Design review: a nanobody against an HTH arsR-type domain-containing protein

The target is an HTH arsR-type domain-containing protein; the sequence used may be one domain of it: MVEQQSNGLDLDAIFKALAHPIRREILEQLADGPESVGELAEPHDVSLAAVSKHLHVLEDAGLLDIEKDGRVRRCHLDAAPLSEAFGWLTRYRVLWEDRFDALSDHLEQEDQ
The binder is a nanobody, numbered, like the target, sequentially along the chain shown, and it starts as: QVQLVETGGGLVQPGGSLKLSCAASGSLSNIIAVGWYRQAPGKQRELVATMFLGIPFQSEDSVKGRFTISRDNAKNTVYLQMNSLKPEDTAVYYCNALELDGGLRPYWGQGTQVTVSS

Predicted structure:
């Protein structure tokens, strides 16, 4: 398989970051606009520290940026890596098949 | 375990508009994308637009400036607003959902016919 590099994209890191439901919900909140760390934490009934850990995982995967404004930190979605990941999936026609065994095996290994 | 129901198709004149709805139900916590594909007779199914984690993506060549994807999270429904319809938009429009749960799995609705003709 030809290695694919697109803007330094790491598909494994992106899909690992998406494997946790709280992180997916955070990204969906940010799709509607920037939010503070406090606003992002509100619906999840977890500590601010736990949300911070999720935000750092997302930031490390390149999926968000944190804007510093004194006491307030605002998170901004970076949609470019998501766009590239989705483009990759559609180029390999994974949406037309009932199974995606190669990717499934890879993601399952990482969840261990 | 995910069910997708499309509505809103029909017959419309060139230049007209339609709004398609895709209502999703079942085990939705791991759905990462819901969107629209279309297939004209004798052609391969092609992406029209999708909502991927709340972010819209759409085909630039086929629907430029005419179609808009949106969602209502309270109803678990994704919409496709289609404006300035042309005969070449005639196709079966399929809802698609992508599940991430140990792997990637697509789900498809049964499709809704859109026919654009004088």
């Amino acid at each position: 398989m030809v290695e694919q590099q697109s803007n330094g994209l790491d598909l494994d890191a992106i899909f690992k970051a998406l494997a946790h439901p709280i992180r997916r919900e955070i990204l969906e909140q940010l799709a509607d606009g920037p939010e503070s760390v406090g606003e992002l934490a509100e619906p999840h009934d977890v500590s601010l520290a736990a949300v911070s850990k999720h935000l750092h995982v997302l930031e490390d995967a390149g999926l968000l940026d944190i804007e510093k404004d004194g006491r307030v930190r605002r998170c901004h979605l970076d949609a470019a890596p998501l766009s590239e990941a989705f483009g990759w999936l559609t180029r390999y026609r994974v949406l037309w098949e009932d199974r995606f065994d190669a990717l499934s095996d890879h993601l399952e290994q990482e969840d261990q | 375990q995910v069910q997708l129901v499309e509505t809103g198709g029909g017959l419309v004149q060139p230049g007209g508009s339609l709004k398609l709805s895709c209502a999703a139900s079942g085990s939705l916590s791991n759905i990462i994308a819901v969107g629209w594909y279309r297939q004209a007779p004798g052609k391969q199914r092609e992406l029209v637009a999708t909502m991927f984690l709340g972010i819209p993506f759409q085909s630039e060549d086929s629907v430029k400036g005419r179609f808009t994807i949106s969602r209502d999270n309270a109803k678990n429904t994704v919409y496709l607003q289609m404006n300035s319809l042309k005969p070449e938009d005639t196709a079966v429009y399929y809802c698609n959902a992508l599940e991430l749960d140990g792997g990637l799995r697509p789900y498809w609705g049964q499709g809704t016919q859109v026919t654009v003709s004088s």
Every structure and every change in binding described here is computed by a model that judges predicted interfaces; none of it is measured.

1. The first variant carries N30L and I55S, made in the starting sequence, which serves as the first parent sequence. In the parent, binder Asn30, in CDR1, hydrogen-bonds to target Arg24, while Ile55, in CDR2, packs against target Leu77 and Ala79. Swapped into the parent sequence, the N30L and I55S pair is predicted to impair binding to the target severely, so the parent stays as it is. The model finds no reliable placement for the variant, and its new contacts cannot be read. A likely reason is mismatched polarity: leucine cannot form the hydrogen bond, and serine is a poor match for a greasy patch.

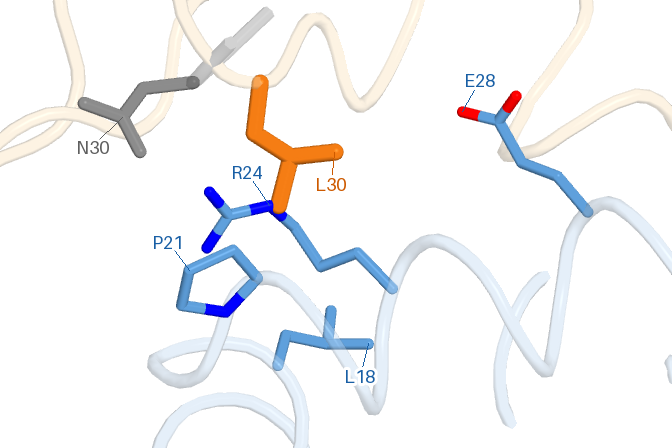
Close-up of N30L, with the old side chain in gray, the new one in orange and target residues Leu18, Pro21, Arg24 and Glu28 in blue; the variant is laid onto the earlier design's pose. Here and below, any dashes link polar atoms that lie close in one sampled model; the discussion ignores those that don't recur across predictions.

2. The next variant combines G54L and F57H, both in CDR2. Gly54 sits close to target Glu28 and Ala31 without a firm contact, and Phe57 packs on target Ser83. The complex formed by the target and the binder bearing G54L and F57H is predicted to be much looser than with the parent sequence, which is kept. No trustworthy arrangement emerges, so the contacts are unknown. Histidine is more polar than phenylalanine, which may suit this surface less well, but G54L could equally be responsible.

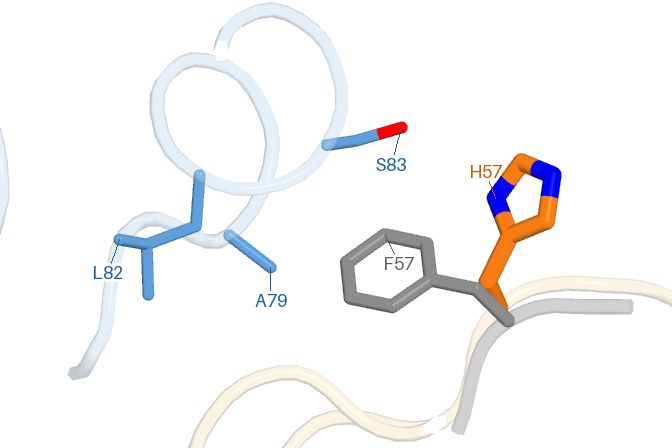
Close-up of F57H beside target residues Ala79, Leu82 and Ser83, with the variant laid onto the earlier design's pose.

3. This variant carries G54N and G103S. Gly54 again lies near target Glu28 and Ala31, and Gly103, in CDR3, comes near target Ser104; neither makes a substantial contact. Together, G54N and G103S seem to diminish predicted affinity, by a plain margin, and the parent sequence is unchanged. The model does not commit to a binding arrangement here, so the contacts leave the result unexplained. Both substitutions put a small polar side chain where there was none, and the pair does not show which one matters.

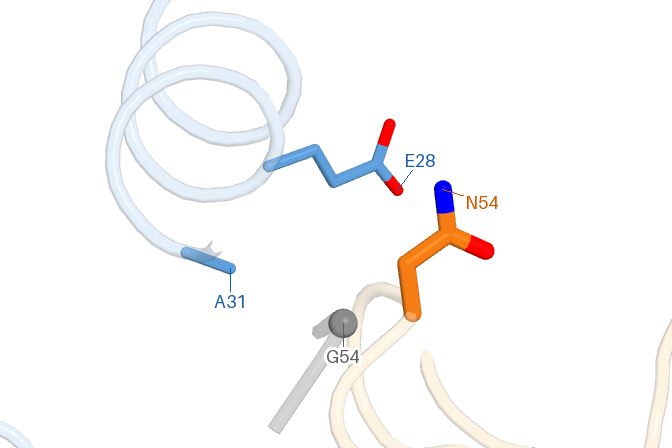
Close-up of G54N with target residues Glu28 and Ala31.

4. Here N30Q is paired with L53K. Asn30 supplies the hydrogen bond to target Arg24, and Leu53, in CDR2, packs on target Leu18 and Arg24. Regarding the target, the N30Q and L53K variant is predicted to be a far worse binder than the parent sequence, which stands. Its pose is too uncertain to interpret. One plausible cause is charge, since lysine brings a positive group close to the positive Arg24 and gives up leucine's greasy surface. The part played by the longer Gln30 remains open.

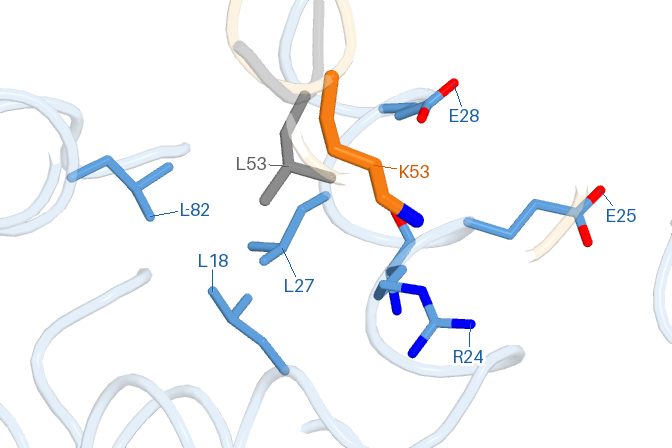
Close-up of L53K with target residues Leu18, Arg24, Glu25, Leu27, Glu28 and Leu82, the variant laid onto the earlier design's pose.

5. Two CDR3 substitutions come next, N96V and G102Y. Asn96 only grazes target Leu95, and Gly102 does the same with target Ser104. Should the binder carry N96V and G102Y, its predicted affinity for the target will hold about steady; the pair is not carried forward. Neither Val96 nor Tyr102 gains a lasting contact. The binder shifts, however, bringing Ala33 and Leu98 onto target Phe86 and Leu47 onto target Thr90. The small net effect probably reflects how little either position touches the target.

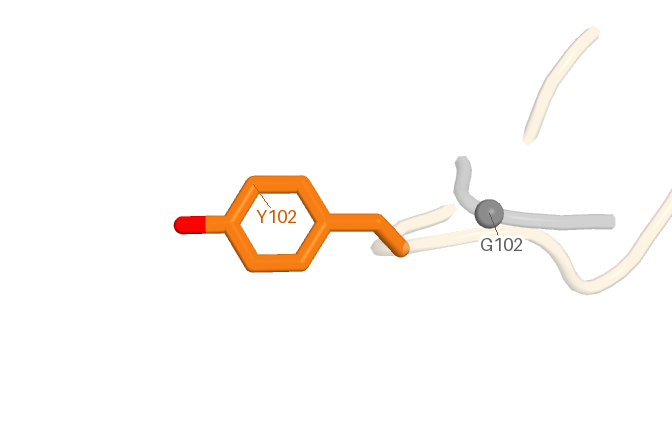
Close-up of G102Y; no target residue is close enough to be drawn.

6. The variant tested here has A33S in CDR1 and L104I in CDR3. Ala33 lies near target Phe86 with little contact, while Leu104 packs on target Leu89 and Phe100. Swapped into the parent sequence, the A33S and L104I pair is predicted to boost binding to the target, and both substitutions are carried into a new parent. Ser33 makes no steady contact. Ile104 keeps Leu89 but not Phe100, and Phe52 now reaches Leu89 as well. Isoleucine probably works here because it is as greasy as leucine, though the share owed to A33S is not isolated.

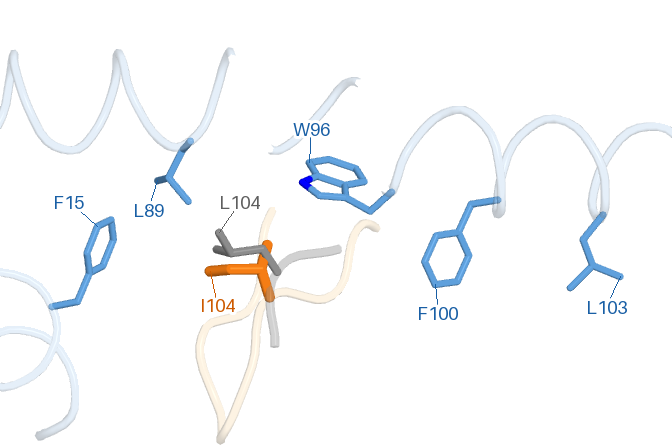
Close-up of L104I with target residues Phe15, Leu89, Trp96, Phe100 and Leu103.

7. I32F and P106F go into the updated parent sequence. Ile32, in CDR1, sits near target Arg24 and Leu89, and Pro106, in CDR3, packs on target Phe100. The complex formed by the target and the binder bearing I32F and P106F is predicted to be looser than with the parent sequence, which is retained. Phe32 does pack on Leu18 and Arg24, and Phe106 on Arg93 and Trp96. But the pose moves, and Leu100 trades target Leu18 for Leu89. The bulk of the two new rings may force that shift, at a cost the added contacts do not repay.

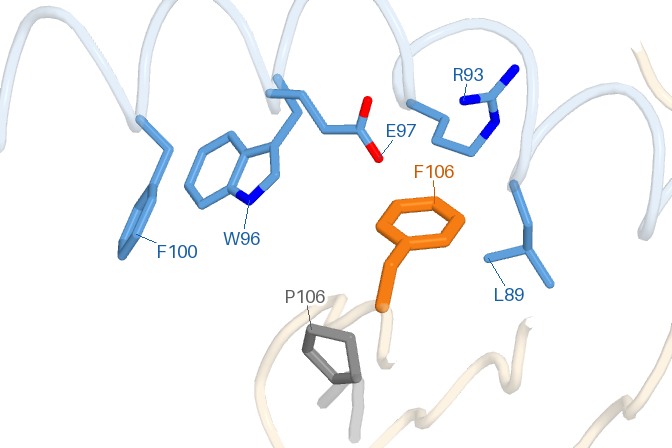
Close-up of P106F with target residues Leu89, Arg93, Trp96, Glu97 and Phe100.

8. I55V and F57I are neighboring substitutions in CDR2. In the parent, Ile55 packs on target Leu77, and Phe57 on target Ser83 and Phe86. Together, I55V and F57I seem to enhance predicted affinity, by a plain margin, and both enter the parent sequence. The pose adjusts: Val55 now packs on Leu82, while Ile57 holds both Ser83 and Phe86. Both new side chains are smaller yet still greasy, which may let the loop settle without losing its match to this surface. Their separate contributions are unknown.

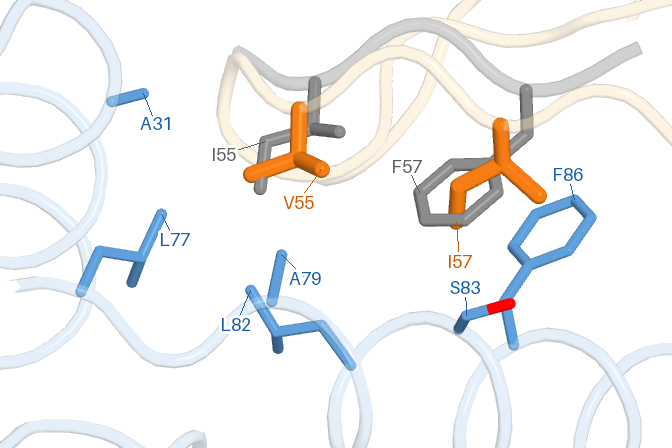
Close-up of F57I and I55V with target residues Ala31, Leu77, Ala79, Leu82, Ser83 and Phe86.

9. This variant joins S29D in CDR1 to F52N in CDR2. Ser29 lies close to target Arg24, and Phe52 packs on target Leu82, Phe86 and Leu89. Regarding the target, the S29D and F52N variant is predicted to be a far worse binder than the parent sequence, which is left unchanged. The model offers no dependable pose. The likelier culprit is Asn52, a polar side chain facing a greasy cluster, since an aspartate near Arg24 has a favorable charge. That remains an inference, because the two are not tested apart.

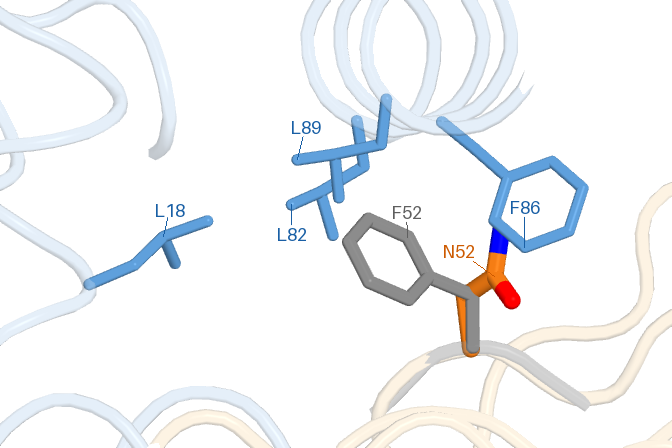
Close-up of F52N with target residues Leu18, Leu82, Phe86 and Leu89, the variant laid onto the earlier design's pose.

10. F52W and G54Q are tried together. Phe52 fills the same greasy cluster of target Leu82, Phe86 and Leu89, and Gly54 lies beside target Glu28 and Ala31. Should the binder carry F52W and G54Q, its predicted affinity for the target will fall sharply, so neither is adopted. Again the placement is too doubtful to yield contacts. Tryptophan stays aromatic but is larger than phenylalanine, so size may be the difficulty at position 52; the effect of Gln54 cannot be separated from it.

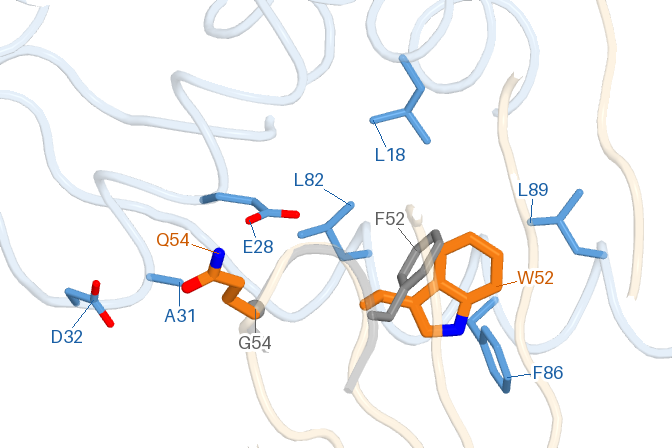
Close-up of F52W and G54Q with target residues Leu18, Glu28, Ala31, Asp32, Leu82, Phe86 and Leu89, the variant laid onto the earlier design's pose.

11. The substitutions here are F52Y and P106I. Phe52 packs on target Leu82, Phe86 and Leu89, and Pro106 on target Leu95. Swapped into the parent sequence, the F52Y and P106I pair is predicted to impair binding to the target severely, and the parent is kept. Tyr52 still packs on Leu82 and Phe86 but no longer on Leu89, while Ile106 stays on Leu95. Tyrosine's added hydroxyl is polar and may be unwelcome among these greasy residues, though a drop this large is more than the modest change in contacts explains.

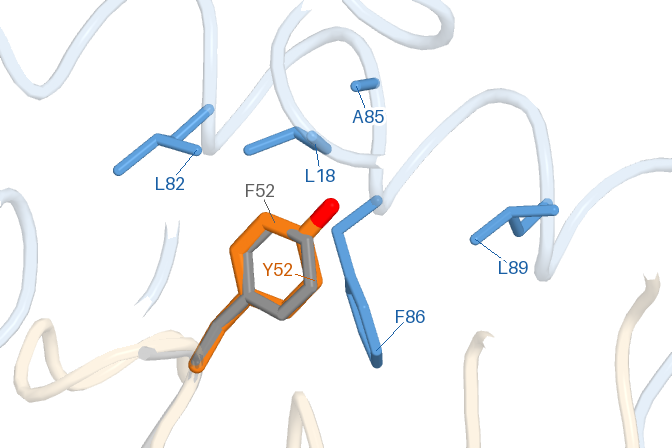
Close-up of F52Y with target residues Leu18, Leu82, Ala85, Phe86 and Leu89.

12. I32F returns, this time beside S33T. Ile32 sits near target Arg24, and Ser33 near target Phe86, both without firm packing. The complex formed by the target and the binder bearing I32F and S33T is predicted to be looser than with the parent sequence, which continues unaltered. Phe32 packs on Phe15 and Leu89, and Thr33 on Phe86. The backbone of Ser29 hydrogen-bonds to Arg24, Phe52 reaches Leu18, and Ile104 reaches Phe15. Only Ile57's packing on Ser83 disappears. The contacts do not account for the loss.

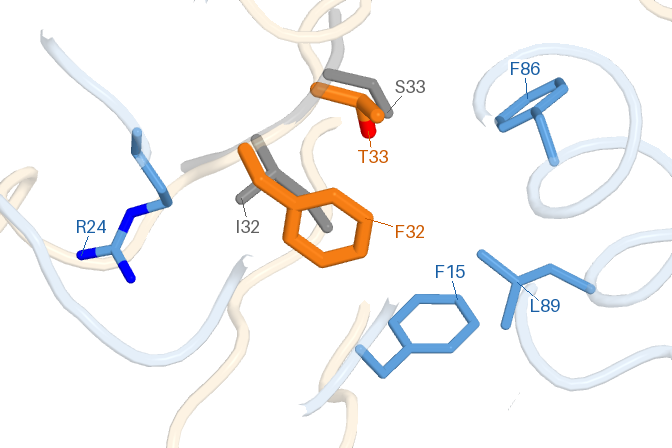
Close-up of I32F and S33T with target residues Phe15, Arg24, Phe86 and Leu89.

13. N30I and V55R form the next variant. Asn30 holds its hydrogen bond to target Arg24, and Val55 packs on target Leu82. Together, N30I and V55R seem to diminish predicted affinity greatly, and the parent sequence remains in place. With no settled pose, the new contacts are unknown. Isoleucine cannot replace the hydrogen bond, and arginine places a charge where a small greasy side chain sat; either change could plausibly do the damage.

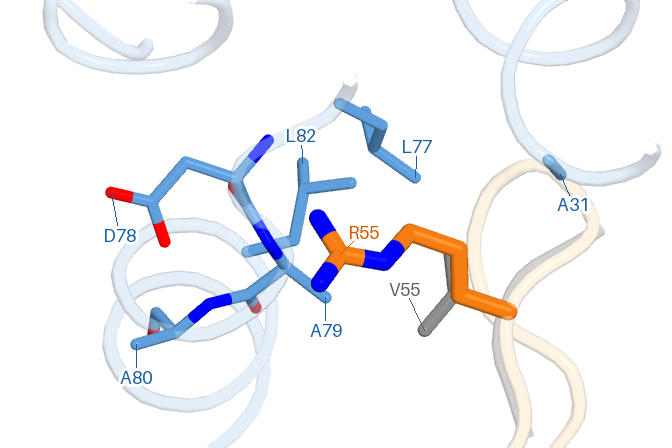
Close-up of V55R with target residues Ala31, Leu77, Asp78, Ala79, Ala80 and Leu82, the variant laid onto the earlier design's pose.

14. This variant has G54W and P106A. Gly54 is close to target Glu28 and Ala31, and Pro106 packs on target Leu95. Regarding the target, the G54W and P106A variant is predicted to be about as good a binder as the parent sequence, and it is not carried forward. Trp54 packs on Glu28, while Ala106 only comes near Arg93. As the pose shifts, Phe52 gains Ala85, Val55 gains Leu27, and Ile57 exchanges Phe86 for Leu82. Gains and losses may simply offset each other, with tryptophan adding surface and alanine removing it.

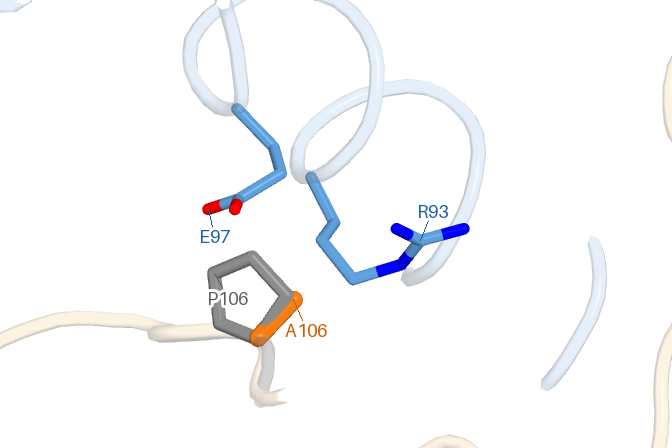
Close-up of P106A with target residues Arg93 and Glu97, the old binder laid onto the new pose.

15. V34I in CDR1 is combined with L100M in CDR3. Val34 has no steady contact with the target, and Leu100 packs on target Leu18. Should the binder carry V34I and L100M, its predicted affinity for the target will rise, and both join the parent sequence. Ile34 still does not touch the target, and Met100 keeps the packing on Leu18. Methionine is also greasy, so it plausibly preserves that contact, but the listed contacts do not show where the gain comes from.

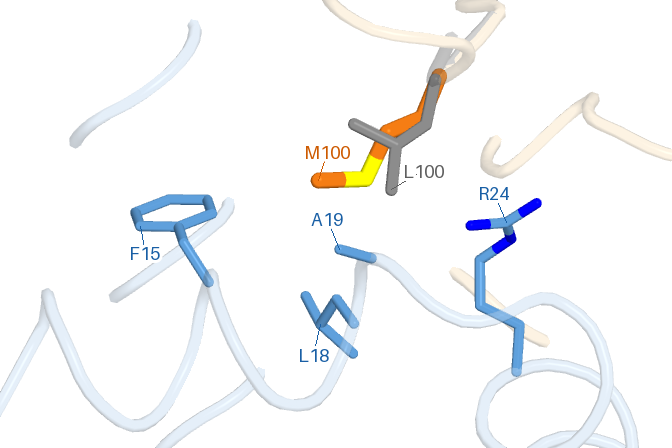
Close-up of L100M with target residues Phe15, Leu18, Ala19 and Arg24.

16. I32P and I57G are introduced together. Ile32 lies near target Arg24 and Leu89, and Ile57 packs on target Ser83 and Phe86. Swapped into the parent sequence, the I32P and I57G pair is predicted to impair binding to the target severely, and the parent is unchanged. The model cannot place this variant with confidence. Glycine has no side chain with which to cover Ser83 and Phe86, a probable part of the loss, although I32P may contribute too.

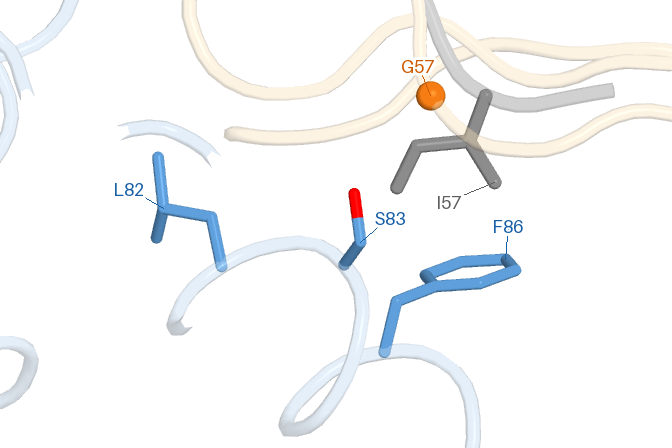
Close-up of I57G with target residues Leu82, Ser83 and Phe86, the variant laid onto the earlier design's pose.

17. V55I restores the original residue at position 55, alongside L98Y in CDR3. Val55 packs on target Ala79, and Leu98 lies near target Phe86. The complex formed by the target and the binder bearing V55I and L98Y is predicted to be looser than with the parent sequence, which is kept. Ile55 spreads over Ala31, Leu77 and Ala79, while Tyr98 packs on Phe86, Leu89 and Arg93 and hydrogen-bonds to Arg93. Phe52, however, loses Leu89. Giving up that greasy contact may outweigh the gains, a reminder that more contacts need not mean tighter predicted binding.

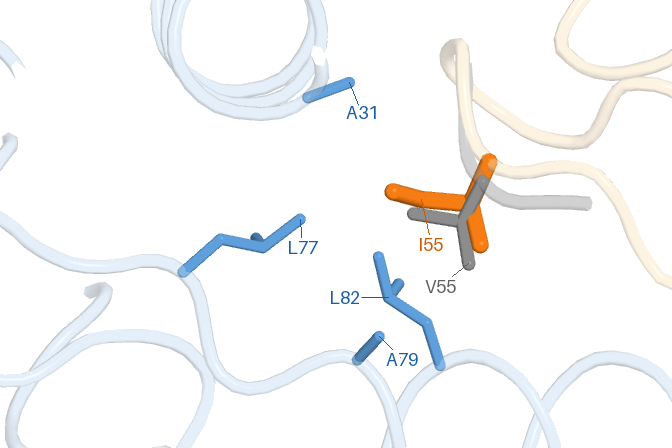
Close-up of V55I with target residues Ala31, Leu77, Ala79 and Leu82.

The best design overall is therefore the parent sequence with A33S, V34I, I55V, F57I, L100M and L104I. It is predicted to bind far better than the starting sequence, with moderate confidence in its modelled interface: QVQLVETGGGLVQPGGSLKLSCAASGSLSNIISIGWYRQAPGKQRELVATMFLGVPIQSEDSVKGRFTISRDNAKNTVYLQMNSLKPEDTAVYYCNALEMDGGIRPYWGQGTQVTVSS

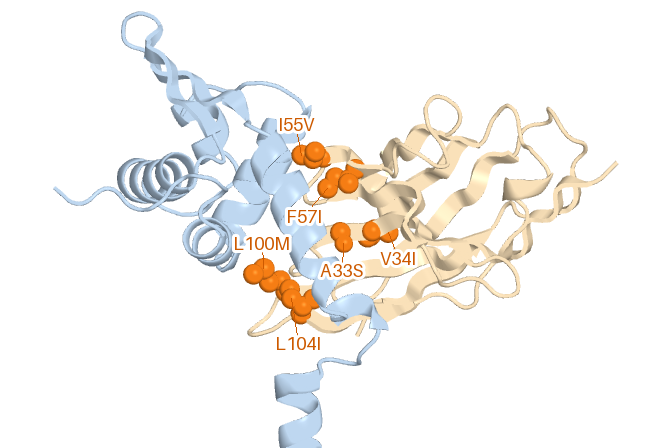
The whole final complex, with the target in pale blue, the binder in pale orange, and the side chains that differ from the start as orange spheres.

What this target wants from a binder, as far as the predictions show, is a greasy CDR2 surface framed by a few polar contacts. Phe52 is its center, packing on target Leu82, Phe86 and Leu89. Asparagine, tryptophan and tyrosine all coincide with large predicted losses there, each alongside another substitution, so the predictions favor keeping phenylalanine. Position 57 favors a greasy side chain over Ser83 and Phe86, with isoleucine part of an improved pair and histidine and glycine part of failing ones. Position 55 favors small and greasy: valine arrives with a gain, while serine and arginine accompany large losses. Leu53 belongs to the same surface, and lysine there is a poor prospect.

Around that surface, Asn30 hydrogen-bonds to target Arg24, and leucine, glutamine and isoleucine each appear only in much weaker variants. Arg71 forms salt bridges with target Glu28 and Asp32; it is never varied, so keeping it is simply prudent. In CDR3, Met100 on Leu18 and Ile104 on Leu89 suit a greasy side chain, though each arrives with a partner.

The predictions advise against phenylalanine or proline at position 32, and against polar or charged side chains facing the greasy cluster. Position 54 is less clear: leucine, asparagine and glutamine appear in weaker variants, yet tryptophan is tolerated beside P106A. Position 106 accepts alanine in that same pair, while phenylalanine and isoleucine accompany losses. Because every substitution is tested in a pair, testing them singly would be the most useful next step.